# Shaping a nanobody against a Serratia regulator

Our target is a helix-turn-helix transcriptional regulator from Serratia, possibly just one domain of it. The site is a patch of strands and loops, bordered by helices.

The target sequence: MTLISPGYPKGIIVKLYVYSRCSTLIIKAIACIAKAENVHCIDMGDVKNHDGSISSCHGEKDNDCMLIDMRVPDFEFFSSQHFFSMIYRCRIILMPDRFCLPLACCLKNYHANISVLPPFNSIEILKNNFQGIEWLPPGGMALSRSKVNVINDLLGEVSTTVSARKMGVSRKTVYSHRNVAFAKMGIKSKEDMLAKFFS

Our starting nanobody: EVQLVESGGGLVQPGGSLRLSCVGSGRNFETYSVGWYRQAPGQEPEFLARIHNNGFTRYADSVKGRFTISRDLAKSTVYLQMDYLKPEDTAVYYCNAWLNTSIRQAWGQGTQVTVSS

We number each chain sequentially, without an antibody scheme. The binder's CDR3 lies along target Arg91, its CDR2 reaches target Asp62 and Ala112, and its framework covers target Tyr8, Pro9 and Ile12. Every structure and binding effect you will meet is a prediction, not a measurement.

Each step changes the running best, initially this nanobody, and is compared with it.

## Step 1

We modify the binder through Arg50Lys and Arg58Lys, and its predicted affinity falls sharply. Both CDR2 arginines originally form salt bridges with target Asp62, and the variant has no reliable pose. Lysine keeps the charge, so arginine's broad hydrogen-bonding head may matter.

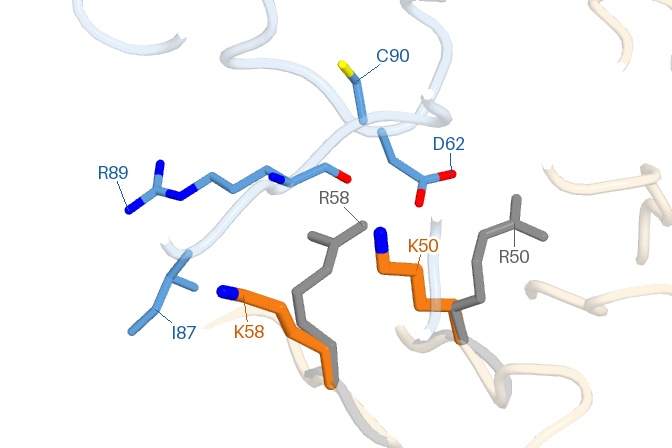
Arg50Lys and Arg58Lys on the earlier pose near target Asp62 and Arg89, with old side chains gray, new ones orange and target residues blue. The close-ups each come from a single predicted structure, whose polar contacts are dashed; a bond that most other predictions lack is treated as absent in the text.

## Step 2

The predicted consequence of Arg58Trp and Trp98Asp is greatly weakened binding. No convincing placement emerges. We give up a salt bridge to target Asp62, plus the CDR3 ring resting against target Cys90, Arg91 and Asn113; either loss could be responsible.

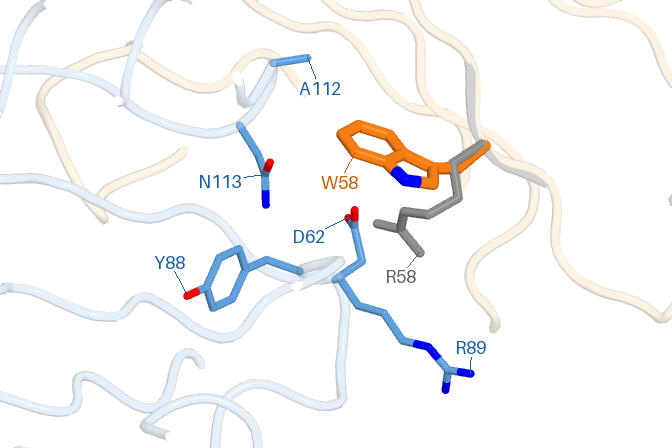
Arg58Trp on the earlier pose, near target Asp62 and Arg89.

## Step 3

The computed verdict on Asn54Trp and Phe56Val is reduced binding. In CDR2, Asn54 only grazes target Ala112, while the tryptophan presses against Ala112 and Asn113. Position 56 has no lasting contact either way. The pose shifts and binder His52 loses Ala112, perhaps crowded out by the added bulk.

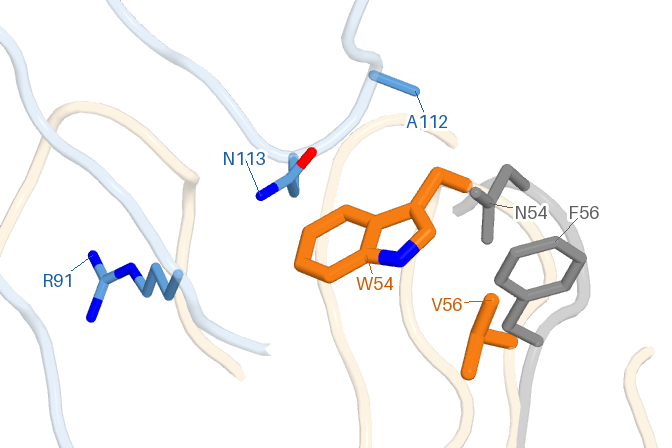
Asn54Trp and Phe56Val near target Ala112 and Asn113, with the old binder on the new pose.

## Step 4

Our model estimates that Arg50Leu and Asn100Leu greatly diminish binding. The binder finds no dependable position. Leucine cannot replace Arg50's salt bridge with target Asp62, a plausible cause, though it also removes a polar CDR3 side chain near target Arg91 and Ser115.

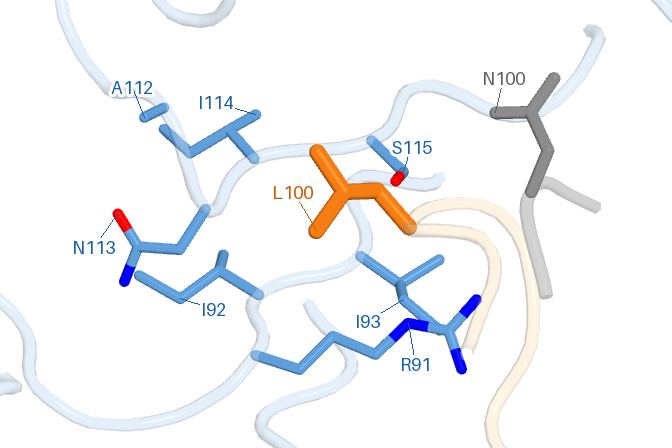
Asn100Leu on the earlier pose, near target Arg91 and Ser115.

## Step 5

Taken as a pair, Asn28Gly and Arg58Tyr are expected to bind the target less tightly than the running best. Tyr58 hydrogen-bonds to target Asp62 and the Arg89 backbone, but offers no charge. In CDR1, Gly28 loses the hydrogen bond to target Glu134. Both losses may contribute.

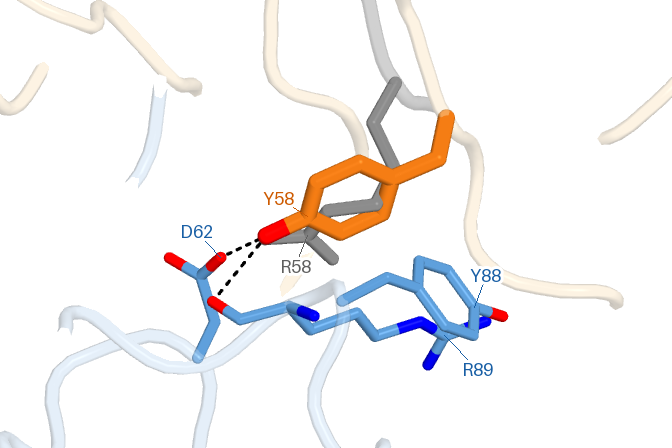
Arg58Tyr beside target Asp62 and Arg89.

## Step 6

Once Asn53Asp and Arg58Lys are in the sequence, predicted affinity is lower. In CDR2, position 53 goes from no stable contact to brushing target Lys108 and Ala112. Lys58 keeps the salt bridge to target Asp62 and the bond to Arg89's backbone, but loses arginine's packing against both, which may be the cost.

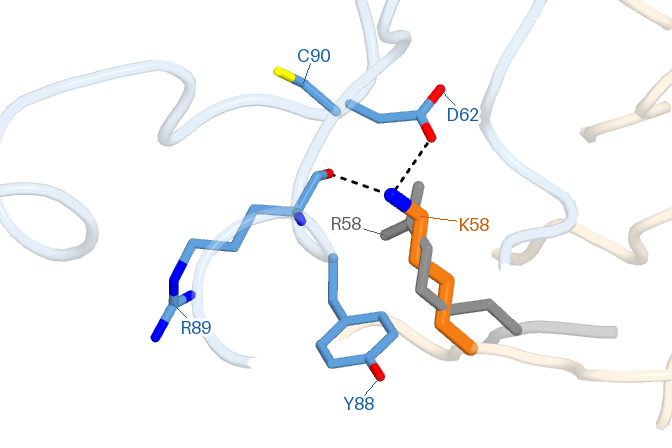
Arg58Lys beside target Asp62 and Arg89.

## Step 7

With Ile103Phe and Gln105Glu, modelled affinity drops steeply. In CDR3, Ile103 originally nestles against target Ala34, Ile93 and Phe130, while Gln105 skims Val14. Now the binder sits elsewhere, with Phe103 against target Phe182 and Glu105 paired with target Arg178. The original site may suit neither the larger ring nor the charge.

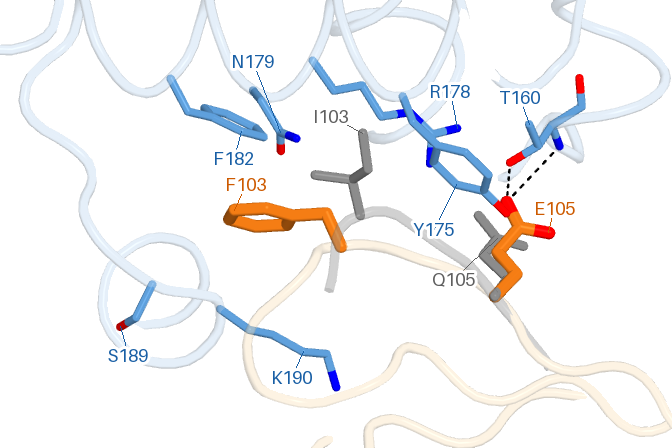
Ile103Phe and Gln105Glu near target Arg178 and Phe182, with the old binder on the new pose.

## Step 8

The expected consequence of Asn54Gln and Ser102Thr is much weaker binding. Position 54 still just reaches target Ala112. In CDR3, Thr102 keeps its backbone bond to target Arg91 but loses serine's bond to the Phe130 backbone, meeting Asn129, Gly132 and Glu134 instead. The pose shifts, possibly to accommodate the extra methyl group.

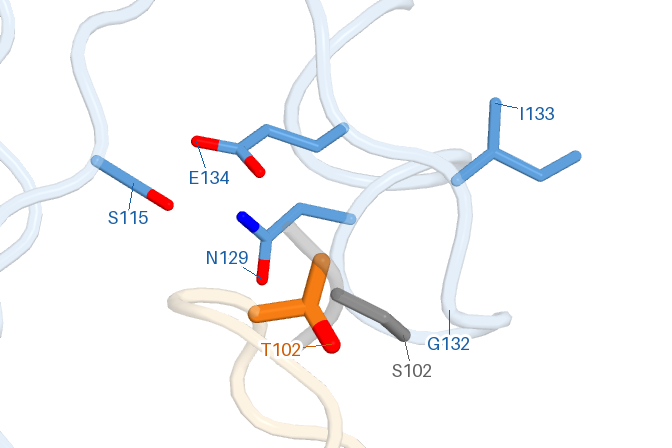
Ser102Thr near target Asn129, Gly132 and Glu134, with the old binder on the new pose.

## Step 9

For Asn54Tyr and Ile103Ser, the predicted verdict is severely reduced binding. The pose is uncertain. Small, polar serine probably leaves the greasy space by target Ile93 and Phe130 unfilled, though the new ring near target Ala112 could share the blame.

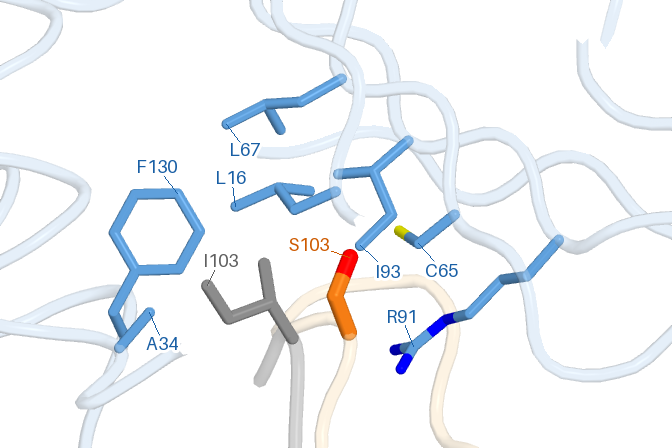
Ile103Ser on the earlier pose, near target Ala34, Ile93 and Phe130.

## Step 10

We estimate that Thr101Pro and Arg104Ser cut binding drastically. No trustworthy complex appears. In the running best, Thr101 touches target Glu134 and Arg104's backbone bonds to target Arg91. Proline restricts the backbone and may distort this stretch of CDR3, but we cannot separate the changes.

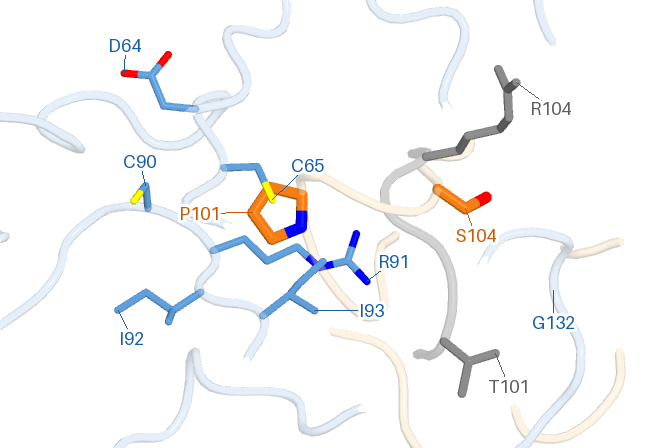
Thr101Pro and Arg104Ser on the earlier pose, near target Arg91 and Gly132.

## Step 11

Taken together, Thr101Trp and Gln105Trp are expected to bind the target more tightly than the running best. Where Thr101 meets only target Glu134, Trp101 spreads across Cys105, Lys108, Val116, Trp135, Leu136 and Pro137, and its backbone bonds to Glu134 and Trp135. Trp105 turns a glancing contact into packing against target Val14 and Arg91.

Burying these largely nonpolar surfaces plausibly outweighs the lost bond from binder Asn28 to target Glu134. We carry both tryptophans forward.

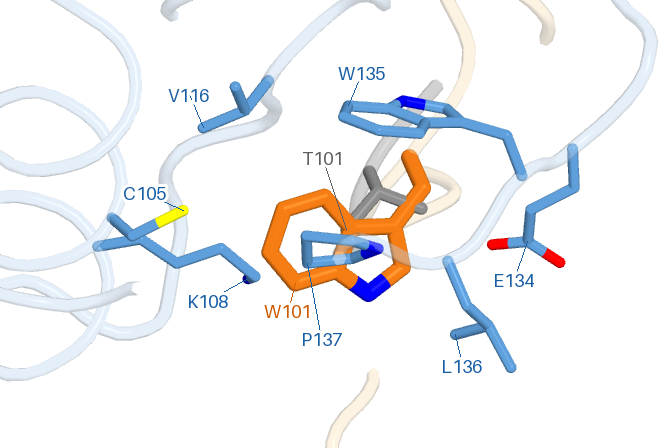
Thr101Trp among target Cys105, Lys108, Val116 and Trp135, with the old binder on the new pose.

## Step 12

After Arg50Met and Arg58Glu, computed affinity is far lower. Arg50's salt bridge to target Asp62 goes, as does Arg58's bond to the target's Arg89 backbone. The binder relocates, with Glu58 pairing with target Lys147 and Lys184. An acid probably fits poorly near Asp62.

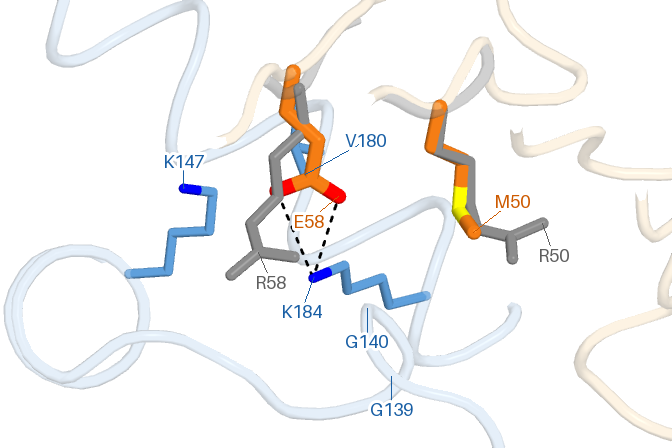
Arg50Met and Arg58Glu near target Gly140, Lys147 and Lys184, with the old binder on the new pose.

## Step 13

We modify the binder through Tyr32Phe and Asn53Asp, and its predicted affinity rises. Position 53, previously just skirting target Ala112, forms a salt bridge with target Lys108. In CDR1, Phe32 lacks the hydroxyl that bonded to target Glu134, but binder Arg27 now pairs with that acid.

Recall that Asn53Asp accompanies a loss in step 6, with another partner change, no added tryptophans and no such bridge. Its value may depend on context. Both changes join the running best.

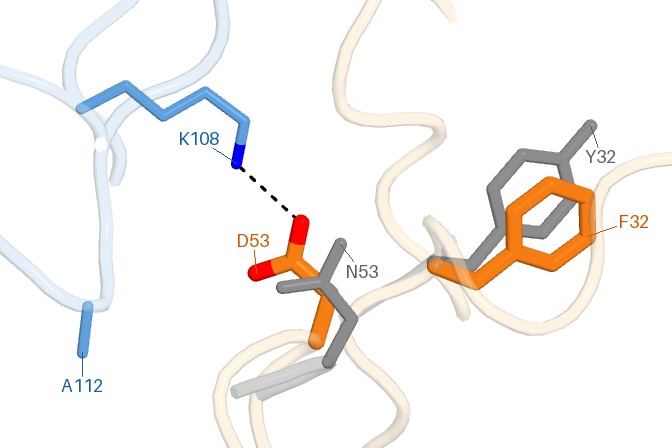
Tyr32Phe and Asn53Asp, with target Lys108 and Ala112 drawn and the old binder on the new pose.

## Step 14

The modelled consequence of Ser102Gly and Arg104Lys is weakened binding. Both positions keep their backbone bonds to target Arg91, and Gly102 adds one to target Val116, while binder Asn100 loses its bond to target Ser115. These contacts do not clearly explain the decline; glycine's flexibility might.

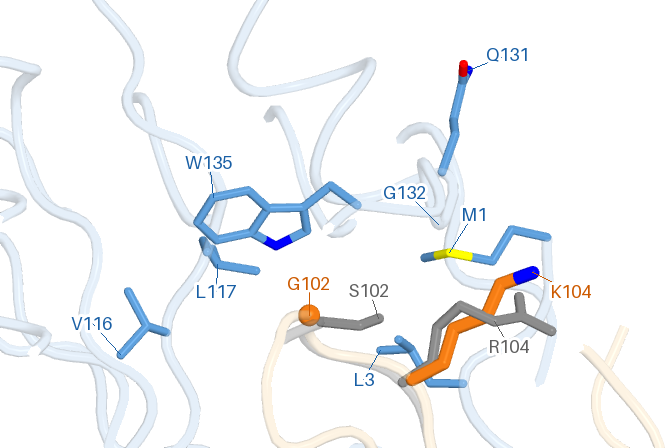
Ser102Gly and Arg104Lys near target Val116 and Gly132.

## Step 15

The predicted verdict on Asn100Gly and Ile103Val is much poorer binding. By now Asn100 hydrogen-bonds to target Ser115 and the Val116 backbone, and glycine loses both links. The shorter Val103 keeps target Phe130 but trades Leu67 for Ile93. Trimming both side chains probably loosens CDR3.

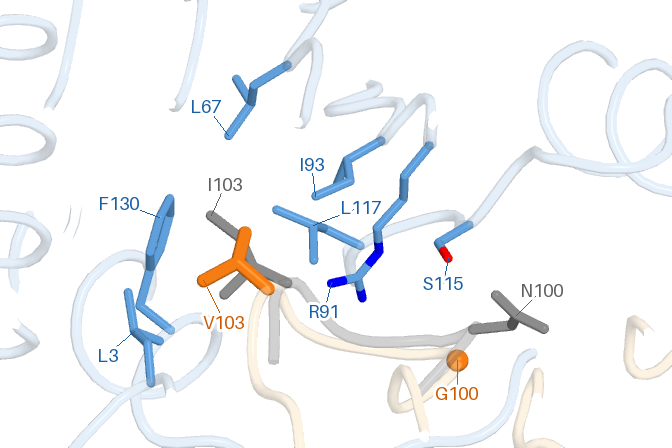
Asn100Gly and Ile103Val near target Leu67, Ile93, Ser115 and Phe130.

## Step 16

Our model estimates that Phe56Tyr and Arg104Pro diminish binding substantially. The ring at 56 moves from target Ala112 to Tyr88. Pro104 lies against target Phe130, Gln131 and Gly132, but the backbone bond to Arg91 disappears. Proline has no amide hydrogen to donate, which may account for that.

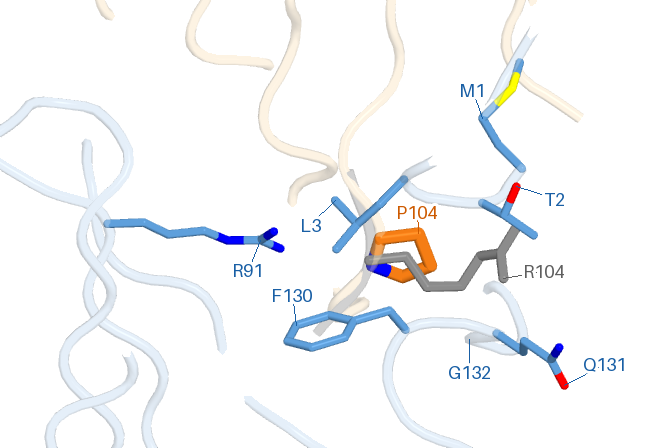
Arg104Pro near target Arg91, Phe130 and Gly132.

## Step 17

In combination, Leu99Asp and Ser102Thr are expected to bind far less tightly than the running best. Both CDR3 positions lose their backbone bonds to target Arg91. The pose shifts, bringing binder Arg50 near that same positive charge. Thr102 again accompanies a displaced binder, though again not alone.

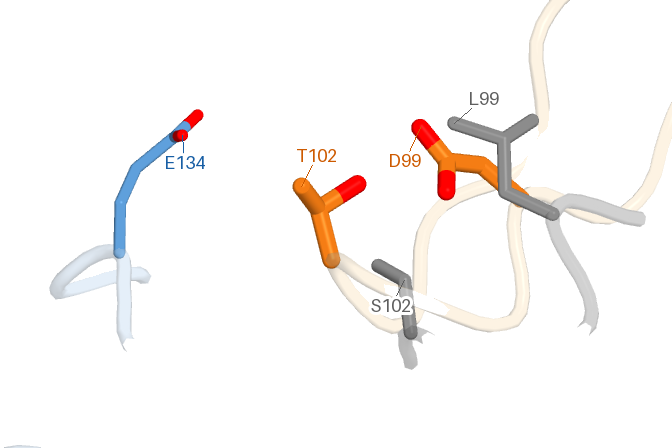
Leu99Asp and Ser102Thr, with target Glu134 drawn and the old binder on the new pose.

## What this target wants

Our best design comes from step 13 and carries Tyr32Phe, Asn53Asp, Thr101Trp and Gln105Trp. It has a confidently modelled interface and is predicted to bind far better than the start.

Its sequence: EVQLVESGGGLVQPGGSLRLSCVGSGRNFETFSVGWYRQAPGQEPEFLARIHDNGFTRYADSVKGRFTISRDLAKSTVYLQMDYLKPEDTAVYYCNAWLNWSIRWAWGQGTQVTVSS

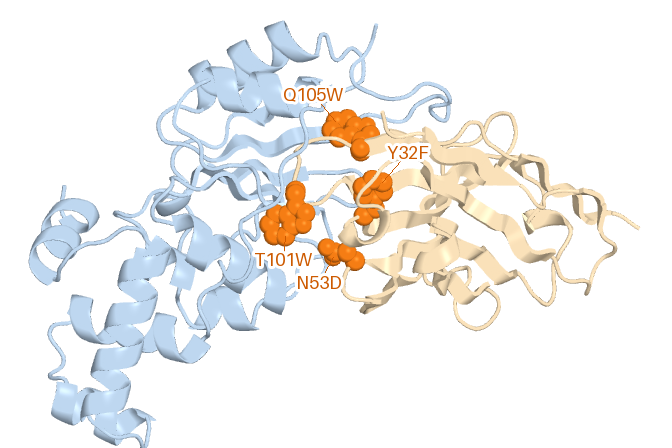
The final complex, with the target pale blue, the binder pale orange and side chains that differ from the start as orange spheres.

Because changes come in pairs, single-position lessons are inferences. The predictions favor a CDR3 whose backbone bonds to target Arg91 at positions 99, 102, 103 and 104. Around that spine, they favor Trp98 against target Arg91 and Asn113, polar Asn100 facing Ser115, a small serine at 102, and isoleucine at 103 against target Leu67 and Phe130. Large aromatics suit 101, by target Val116 and Trp135, and 105, by target Ile4, Val14 and Val39.

Outside CDR3, they favor complementary charges: binder Arg50 and Arg58 at target Asp62, Asp53 at target Lys108, and Arg27 at target Glu134. Framework Tyr37, Gln39, Pro45 and Trp107, never varied here, cover the target's Tyr8 to Ile12 stretch.

What they disfavor is replacing either CDR2 arginine, even with lysine, enlarging Asn54, resizing Ile103, or putting proline, glycine or acids at the CDR3 positions tried.